# Antibody substitutions against an ArnR1-like domain

The target is an ArnR1-like winged helix-turn-helix domain-containing protein from Nitrososphaerota.

Target sequence: MDLIEESTKILSAALEGASRARIAALQQHLKHNEIEWLLKMLVDRKLLEMDSTSSSAYYWTTVNGVKLLEIRFNMERMLQAQKSLV

Starting Fv, numbered sequentially along each chain (H: marks heavy and L: light residues; target residues have no prefix): VH: QVQLQQSGPGLVKPSQTLSLTCGISGDSVDNVTVAWNWLRQSPSRGLEWLGRTSYRFEWINDYAVSMKSRITINPDTSRNQFSLQLNSVTPEDTAVYYCARRSYLLGGKLINAFDVWGRGTLVTVSS VL: QSVLTQPPSASGTPGQRVTISCSGSSSNIRVARVNWYQQVPGKPPKLLIYYNDKRFSGVSDRFSGSKSGTSASLAISGLQSEDEADYYCEAKDHDILELVFGGGTKLTVL

This is the structural model for those sequences.
């Protein structure tokens, strides 16, 4: 499991809010307990926020989560720009 | 100052393809903190979200279910623009079409809203 | 027919407070963040309120938003003639994964 890759997938999916079921559907290659661990870790680190006012939990990427995504996306863009020089 | 400049024909015949473009100044179409959307507005209906394109390690398109069979939205990084194509139009597709930026983060704040809009293009579908 | 329900019209006199409702469901308003837009005739929509109750930059403090359960509300205090416009609510629907709008409310200042 690539922790950074899986975490950025979850943070991207939750930019406009995502149910646990939606996150699980996007992470089909992970076991249930791996998804639970990732969600707990991201919430504990304040990259994700959990809202449980409905019958199922909804997750929202925080300001810090969006900043992490931006750093990650820009790193990928810089690597692609370097490729185009070759 | 982010600005959106729309272009495209205002008259389209039934069964043909509606094509519009939205040029972006002051931002980039591959900006990872936003999504680029098309919407429309008709007198019989209010505002309708049609779909969007966004860059998330790859280009991702999201379309309204009612439009999925006819709609294509394409980014163009070389021209810094994005386009709308709507196939097989009928008079019910007559509307003012808007492009809009939806920002997730702006000025250190979570927005998740349409913060920049084009001026709109009236497209009439008529024989 | 819109996914979110707004009254088609509202009215008030200058200086009054007016509210515009937006009714949705458990798949949208209850779990989503609600946005509000003002549209003056002949112009594109303009963002007023985002994230249920936060005013966008440059928006008068006469505008306020709130959300409770499956309903949201836009309030305009100290009503002025320039507030005469159409008002739209918007939220993500998490069942169909679409951005959905209310049908709009035409506000008339008498």
């Amino acid at each position: 499991m690539d922790l950074i890759e899986e975490s950025t997938k979850i943070l991207s999916a939750a930019l406009e809010g995502a149910s646990r079921a939606r996150i699980a559907a996007l992470q089909q290659h992970l076991k249930h307990n791996e998804i639970e661990w990732l969600l707990k870790m991201l919430v504990d680190r304040k990259l994700l926020e959990m809202d449980s006012t409905s019958s199922s939990a909804y997750y929202w990427t925080t300001v810090n989560g969006v900043k992490l995504l931006e750093i990650r996306f820009n790193m990928e863009r810089m690597l692609q720009a370097q490729k185009s020089l070759v | 100052q982010v600005q959106l400049q729309q272009s495209g024909p205002g008259l389209v015949k039934p069964s043909q393809t509606l094509s519009l473009t939205c040029g972006i100044s002051g931002d980039s179409v591959d900006n990872v903190t936003v999504a680029w959307n098309w919407l429309r507005q008709s007198p019989s209906r209010g505002l309708e979200w049609l779909g969007r394109t966004s860059y998330r390690f790859e280009w991702i398109n999201d379309y309204a279910v009612s439009m999925k069979s006819r709609i294509t939205i394409n980014p163009d990084t070389s021209r810094n623009q994005f386009s709308l194509q709507l196939n097989s139009v009928t008079p019910e597709d007559t509307a003012v079409y808007y492009c809009a930026r939806r920002s997730y983060l702006l000025g250190g704040k979570l927005i998740n809203a349409f913060d920049v809009w084009g001026r709109g293009t009236l497209v009439t579908v008529s024989s | 027919q819109s996914v979110l329900t707004q009254p088609p019209s509202a009215s008030g006199t200058p200086g009054q407070r007016v509210t515009i409702s937006c009714s949705g469901s458990s798949s949208n308003i209850r779990v989503a963040r609600v946005n509000w837009y003002q549209q003056v005739p002949g112009k594109p929509p303009k963002l007023l309120i985002y994230y249920n109750d936060k005013r966008f930059s440059g928006v008068s403090d006469r505008f306020s938003g709130s959300k409770s359960g499956t309903s949201a509300s836009l309030a305009i205090s100290g009503l002025q003639s320039e507030d005469e416009a159409d008002y739209y609510c918007e939220a993500k629907d998490h069942d169909i994964l679409e951005l959905v709008f209310g049908g709009g409310t035409k506000l008339t200042v008498l």

All structures and outcomes here are computed, with effects judged by comparing predicted interfaces rather than by measurement.

## Candidate 1

Tyrosine goes in place of H:Val32, lysine of H:Arg52, valine of H:Leu110 and aspartate of L:Leu97. The originals contact, respectively, Glu70 and Phe73; Glu16, by salt bridge; Thr62 and Val63; and Arg22.

Predicted affinity falls sharply from the start. L:Asp97 pairs with Arg22, but H:Lys52 loses Glu16 and H:Val110 loses Thr62. Shorter reach may hurt, though no substitution is isolated.

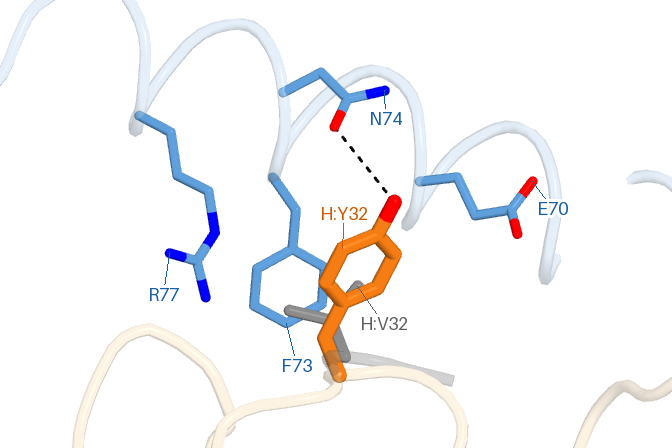
Tyrosine (orange) in place of H:Val32 (gray), near target residues Glu70 and Phe73 (blue). Only one of the repeated predictions is pictured each time, with dashes for its possible hydrogen bonds; the description keeps to bonds found in a majority of the models.

## Candidate 2

In CDR-L1, glutamate goes in place of L:Arg30, isoleucine of L:Val31 and glycine of L:Ala32; in CDR-L3, tyrosine replaces L:His94. The valine meets Tyr58, the histidine Gly17 and Tyr58, and the others only graze the target.

This comes out ahead in the prediction and becomes the running best. L:Ile31 keeps Tyr58, while L:Tyr94 adds Trp60 and a hydrogen bond to the Glu16 backbone. The longer aromatic plausibly helps, but credit belongs to the set.

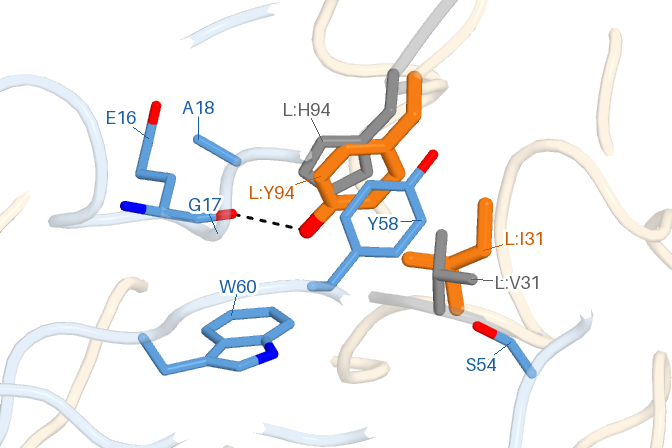
Tyrosine in place of L:His94 and isoleucine in place of L:Val31, near Glu16, Tyr58 and Trp60.

## Candidate 3

Proline goes in place of both H:Val32 (touching Glu70 and Phe73) and H:Leu110 (Thr62 and Val63), phenylalanine of H:Arg52 (Glu16), and threonine of L:Ile31 (Tyr58).

By the score, it is inferior to the running best. The Glu16 bridge from H:52 and the Thr62 contact vanish again, and the prolines may also strain their loops.

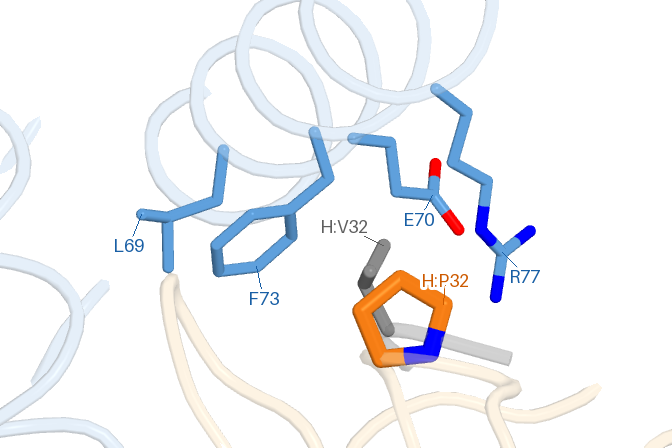
Proline in place of H:Val32, near Glu70, Phe73 and Arg77.

## Candidate 4

Threonine goes in place of H:Val32, alanine of L:Arg33, aspartate of L:Tyr94 and proline of L:Leu97. The originals touch, respectively, Glu70 and Phe73; Trp60; Glu16, Gly17, Tyr58 and Trp60; and Arg22.

The model rates it far less likely to bind. L:Asp94 hydrogen-bonds to Ser19 but keeps only Tyr58 of its former partners. Losing the ring and bringing negative charge near Glu16 could both contribute.

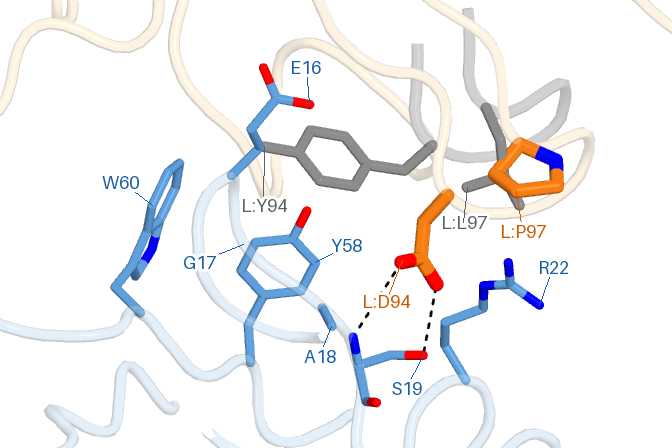
Aspartate in place of L:Tyr94 and proline in place of L:Leu97, near Glu16, Ser19, Arg22 and Tyr58.

## Candidate 5

Glutamate goes in place of H:Phe57, whose CDR-H2 ring rests against Thr8, Arg72, Phe73 and Glu76.

Predicted affinity holds about level, and the substitution is not kept. H:Glu57 retains only Phe73, so the ring's broad contact apparently matters less than it looks.

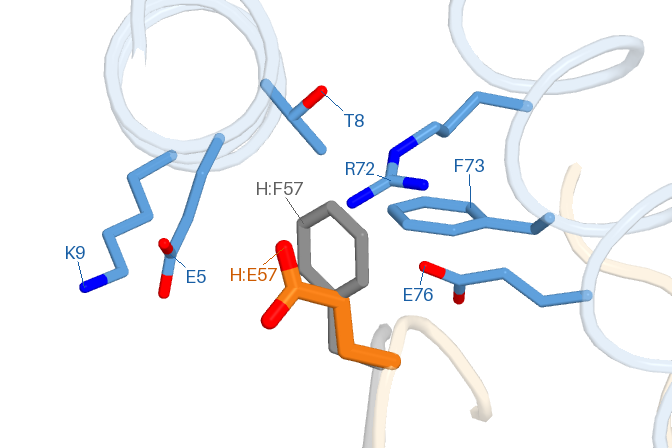
Glutamate in place of H:Phe57, near Thr8, Arg72, Phe73 and Glu76.

## Candidate 6

Lysine goes in place of H:Arg56 (against Ser12, Leu15 and Phe73), asparagine of H:Leu105 (Val63 and Val66), leucine of L:Gly32 (skimming Trp60), and valine of L:Lys92 (bridging to Glu16).

It comes out far behind in the prediction, with no reliable binding arrangement to inspect. Putting a polar group against the valines and removing a partner for Glu16 are both possible causes.

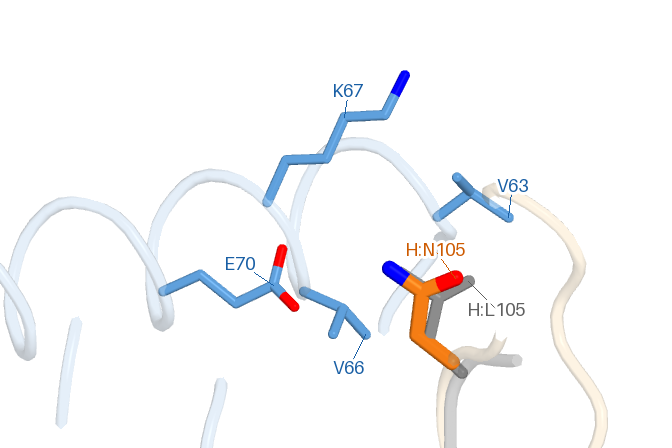
Asparagine in place of H:Leu105, with Val63 and Val66.

## Candidate 7

Arginine goes in place of H:Tyr104, which lies against Leu15 and Glu16 from CDR-H3.

Predicted affinity falls. H:Arg104 keeps Leu15 but loses Glu16 despite their opposite charges. A ring probably fits better here, and Glu16 already has positive partners in H:Arg52, H:Arg102 and L:Lys92.

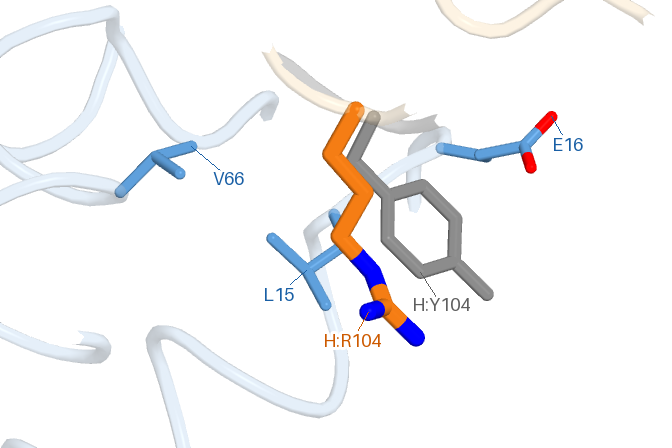
Arginine in place of H:Tyr104, near Leu15 and Glu16.

## Candidate 8

Leucine goes in place of H:Tyr55, histidine of H:Phe57, phenylalanine of H:Tyr104 and threonine of L:Leu99. H:Tyr55 brushes Phe73 and Arg77, and L:Leu99 brushes Glu16. H:Phe57 covers Thr8, Arg72, Phe73 and Glu76, while H:Tyr104 covers Leu15 and Glu16.

The prediction is roughly a tie, so the running best stands. H:His57 trades packing for a hydrogen bond to Glu76. H:Phe104 keeps Leu15 and Glu16, suggesting that the ring matters more than the hydroxyl.

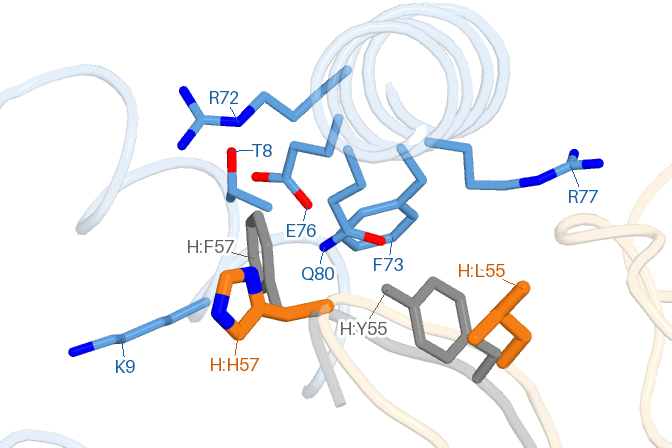
Histidine in place of H:Phe57 and leucine in place of H:Tyr55, near Phe73, Glu76 and Arg77.

## Candidate 9

Arginine goes in place of L:Ile31, which leans on Tyr58.

By the model, binding is about as likely as before, and isoleucine stays. L:Arg31 preserves the packing and adds a hydrogen bond to Tyr58, which may merely replace one made with water.

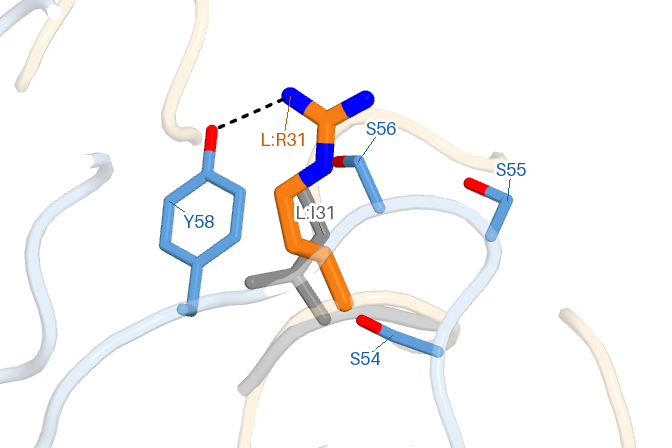
Arginine in place of L:Ile31, beside Tyr58.

## Candidate 10

Methionine goes in place of H:Val32, the CDR-H1 residue against Glu70 and Phe73.

The score hardly moves, so valine remains. H:Met32 keeps Phe73 and exchanges Glu70 for Leu69. This helix face seems to accommodate a flexible hydrophobic chain without rewarding it.

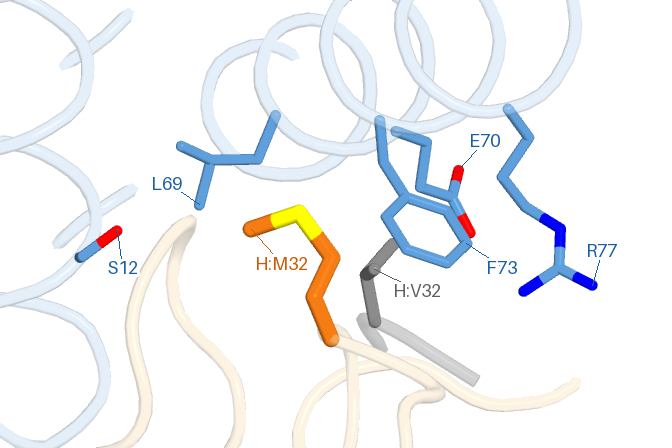
Methionine in place of H:Val32, near Leu69, Glu70 and Phe73.

## Candidate 11

Alanine goes in place of L:Tyr94, which contacts Gly17, Tyr58 and Trp60 and hydrogen-bonds to the Glu16 backbone.

The result is inferior by the score. L:Ala94 reaches only Tyr58, and new contacts from L:Lys92 and H:Arg102 do not compensate. Tyrosine likely helps by spanning the target's loop and strand residues.

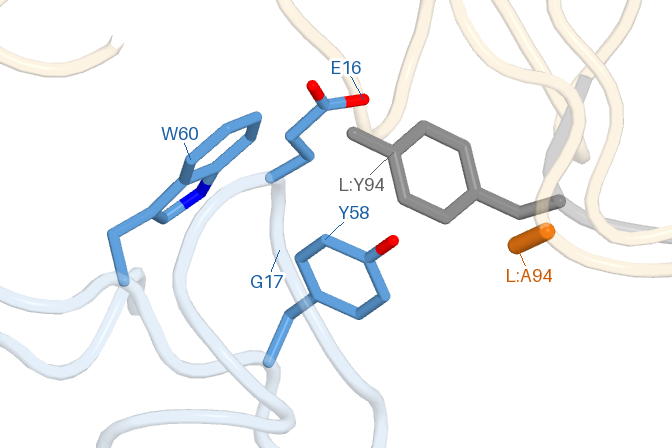
Alanine in place of L:Tyr94, near Glu16, Gly17, Tyr58 and Trp60.

## Candidate 12

Tyrosine goes in place of L:Arg33, which rests on Trp60.

Predicted affinity is essentially unchanged, and arginine stays. L:Tyr33 hydrogen-bonds to Glu16, while both this position and L:Tyr94 lose Trp60. Gains and losses may cancel.

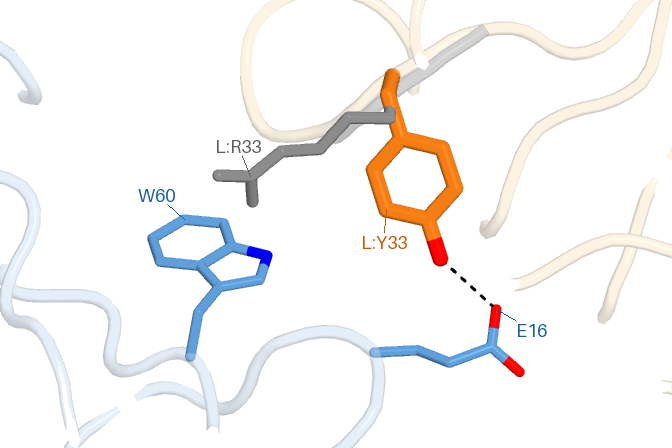
Tyrosine in place of L:Arg33, near Glu16 and Trp60.

## Candidate 13

Serine goes in place of both H:Arg56 (against Ser12, Leu15 and Phe73) and L:Gly32 (grazing Trp60), arginine of H:Tyr104 (Leu15 and Glu16), and phenylalanine of L:Leu99 (grazing Glu16).

The combination comes out behind in the prediction. H:Ser56 keeps only Ser12, through a hydrogen bond, and L:Phe99 settles against Glu16. H:Arg104 again loses Glu16 and, being unfavorable alone, could explain the decline.

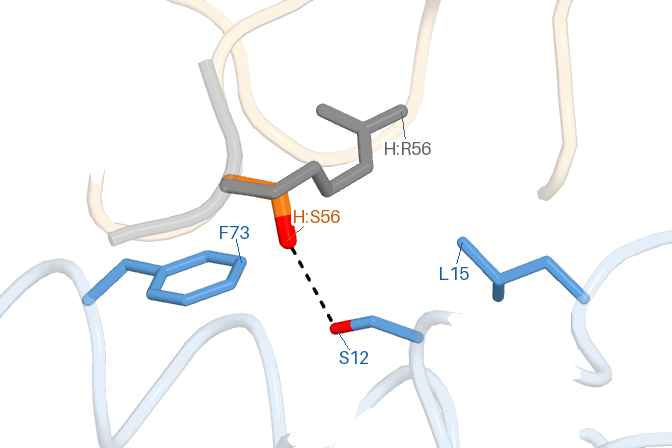
Serine in place of H:Arg56, near Ser12, Leu15 and Phe73.

## Candidate 14

Glutamate goes in place of H:Asp30, which holds Arg77 through a salt bridge and a backbone hydrogen bond.

Predicted affinity rises, making this the running best. H:Glu30 gives up the backbone bond but keeps the bridge and gains Phe73, while H:Val32 picks up Leu69. The extra methylene probably lets charge pairing and packing coexist.

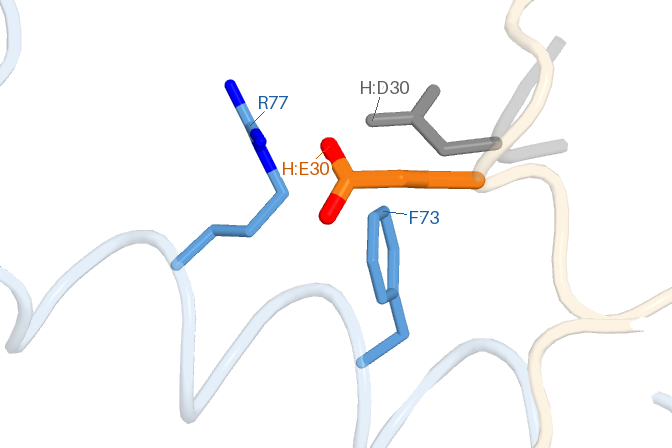
Glutamate in place of H:Asp30, beside Phe73 and Arg77.

## Candidate 15

Tryptophan goes in place of H:Val32, now against Leu69 and Phe73.

By the model, this is less likely to bind. H:Trp32 adds Val66 and Glu70, but H:Thr33 loses those same residues and H:Glu30 loses Phe73. The bulky ring seems to displace its neighbors.

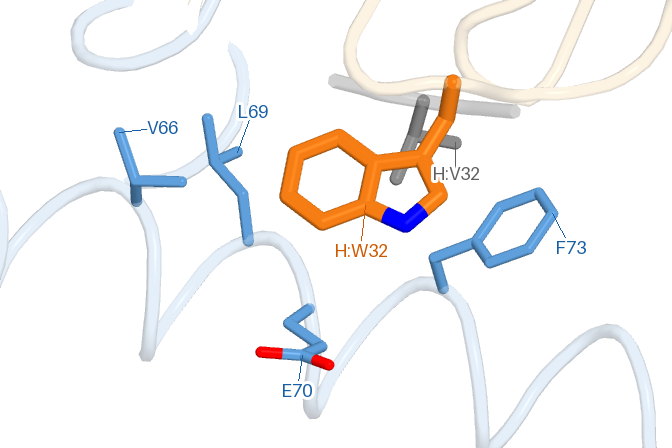
Tryptophan in place of H:Val32, near Val66, Leu69, Glu70 and Phe73.

## What the predictions favor

The overall best is candidate 14, carrying H:Glu30, L:Glu30, L:Ile31, L:Gly32 and L:Tyr94. It is superior to the start by the score, with a confidently modelled interface.

Final sequence: VH: QVQLQQSGPGLVKPSQTLSLTCGISGDSVENVTVAWNWLRQSPSRGLEWLGRTSYRFEWINDYAVSMKSRITINPDTSRNQFSLQLNSVTPEDTAVYYCARRSYLLGGKLINAFDVWGRGTLVTVSS VL: QSVLTQPPSASGTPGQRVTISCSGSSSNIEIGRVNWYQQVPGKPPKLLIYYNDKRFSGVSDRFSGSKSGTSASLAISGLQSEDEADYYCEAKDYDILELVFGGGTKLTVL

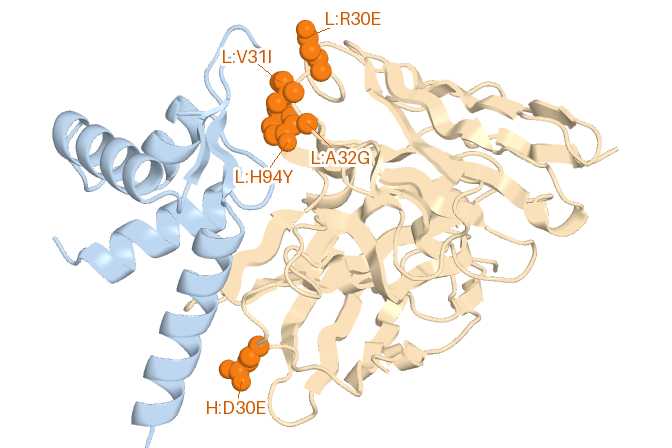
The final complex, with the target pale blue, the binder pale orange and side chains changed from the start as orange spheres.

The predictions favor surrounding Glu16 with positive side chains at H:52, H:102 and L:92, a ring at H:104 that also covers Leu15, and tyrosine at L:94 reaching toward Tyr58. Along the target's helix, they favor glutamate at H:30 for Arg77 and Phe73, and a modest hydrophobic residue at H:32. Leucines at H:105 and H:110 suit the patch around Val63, though they and the Glu16 salt bridges were never changed alone.

H:57, L:31 and L:33 look tolerant of other side chains. Avoid arginine at H:104, a small residue at L:94, and bulk at H:32 that crowds out neighboring contacts.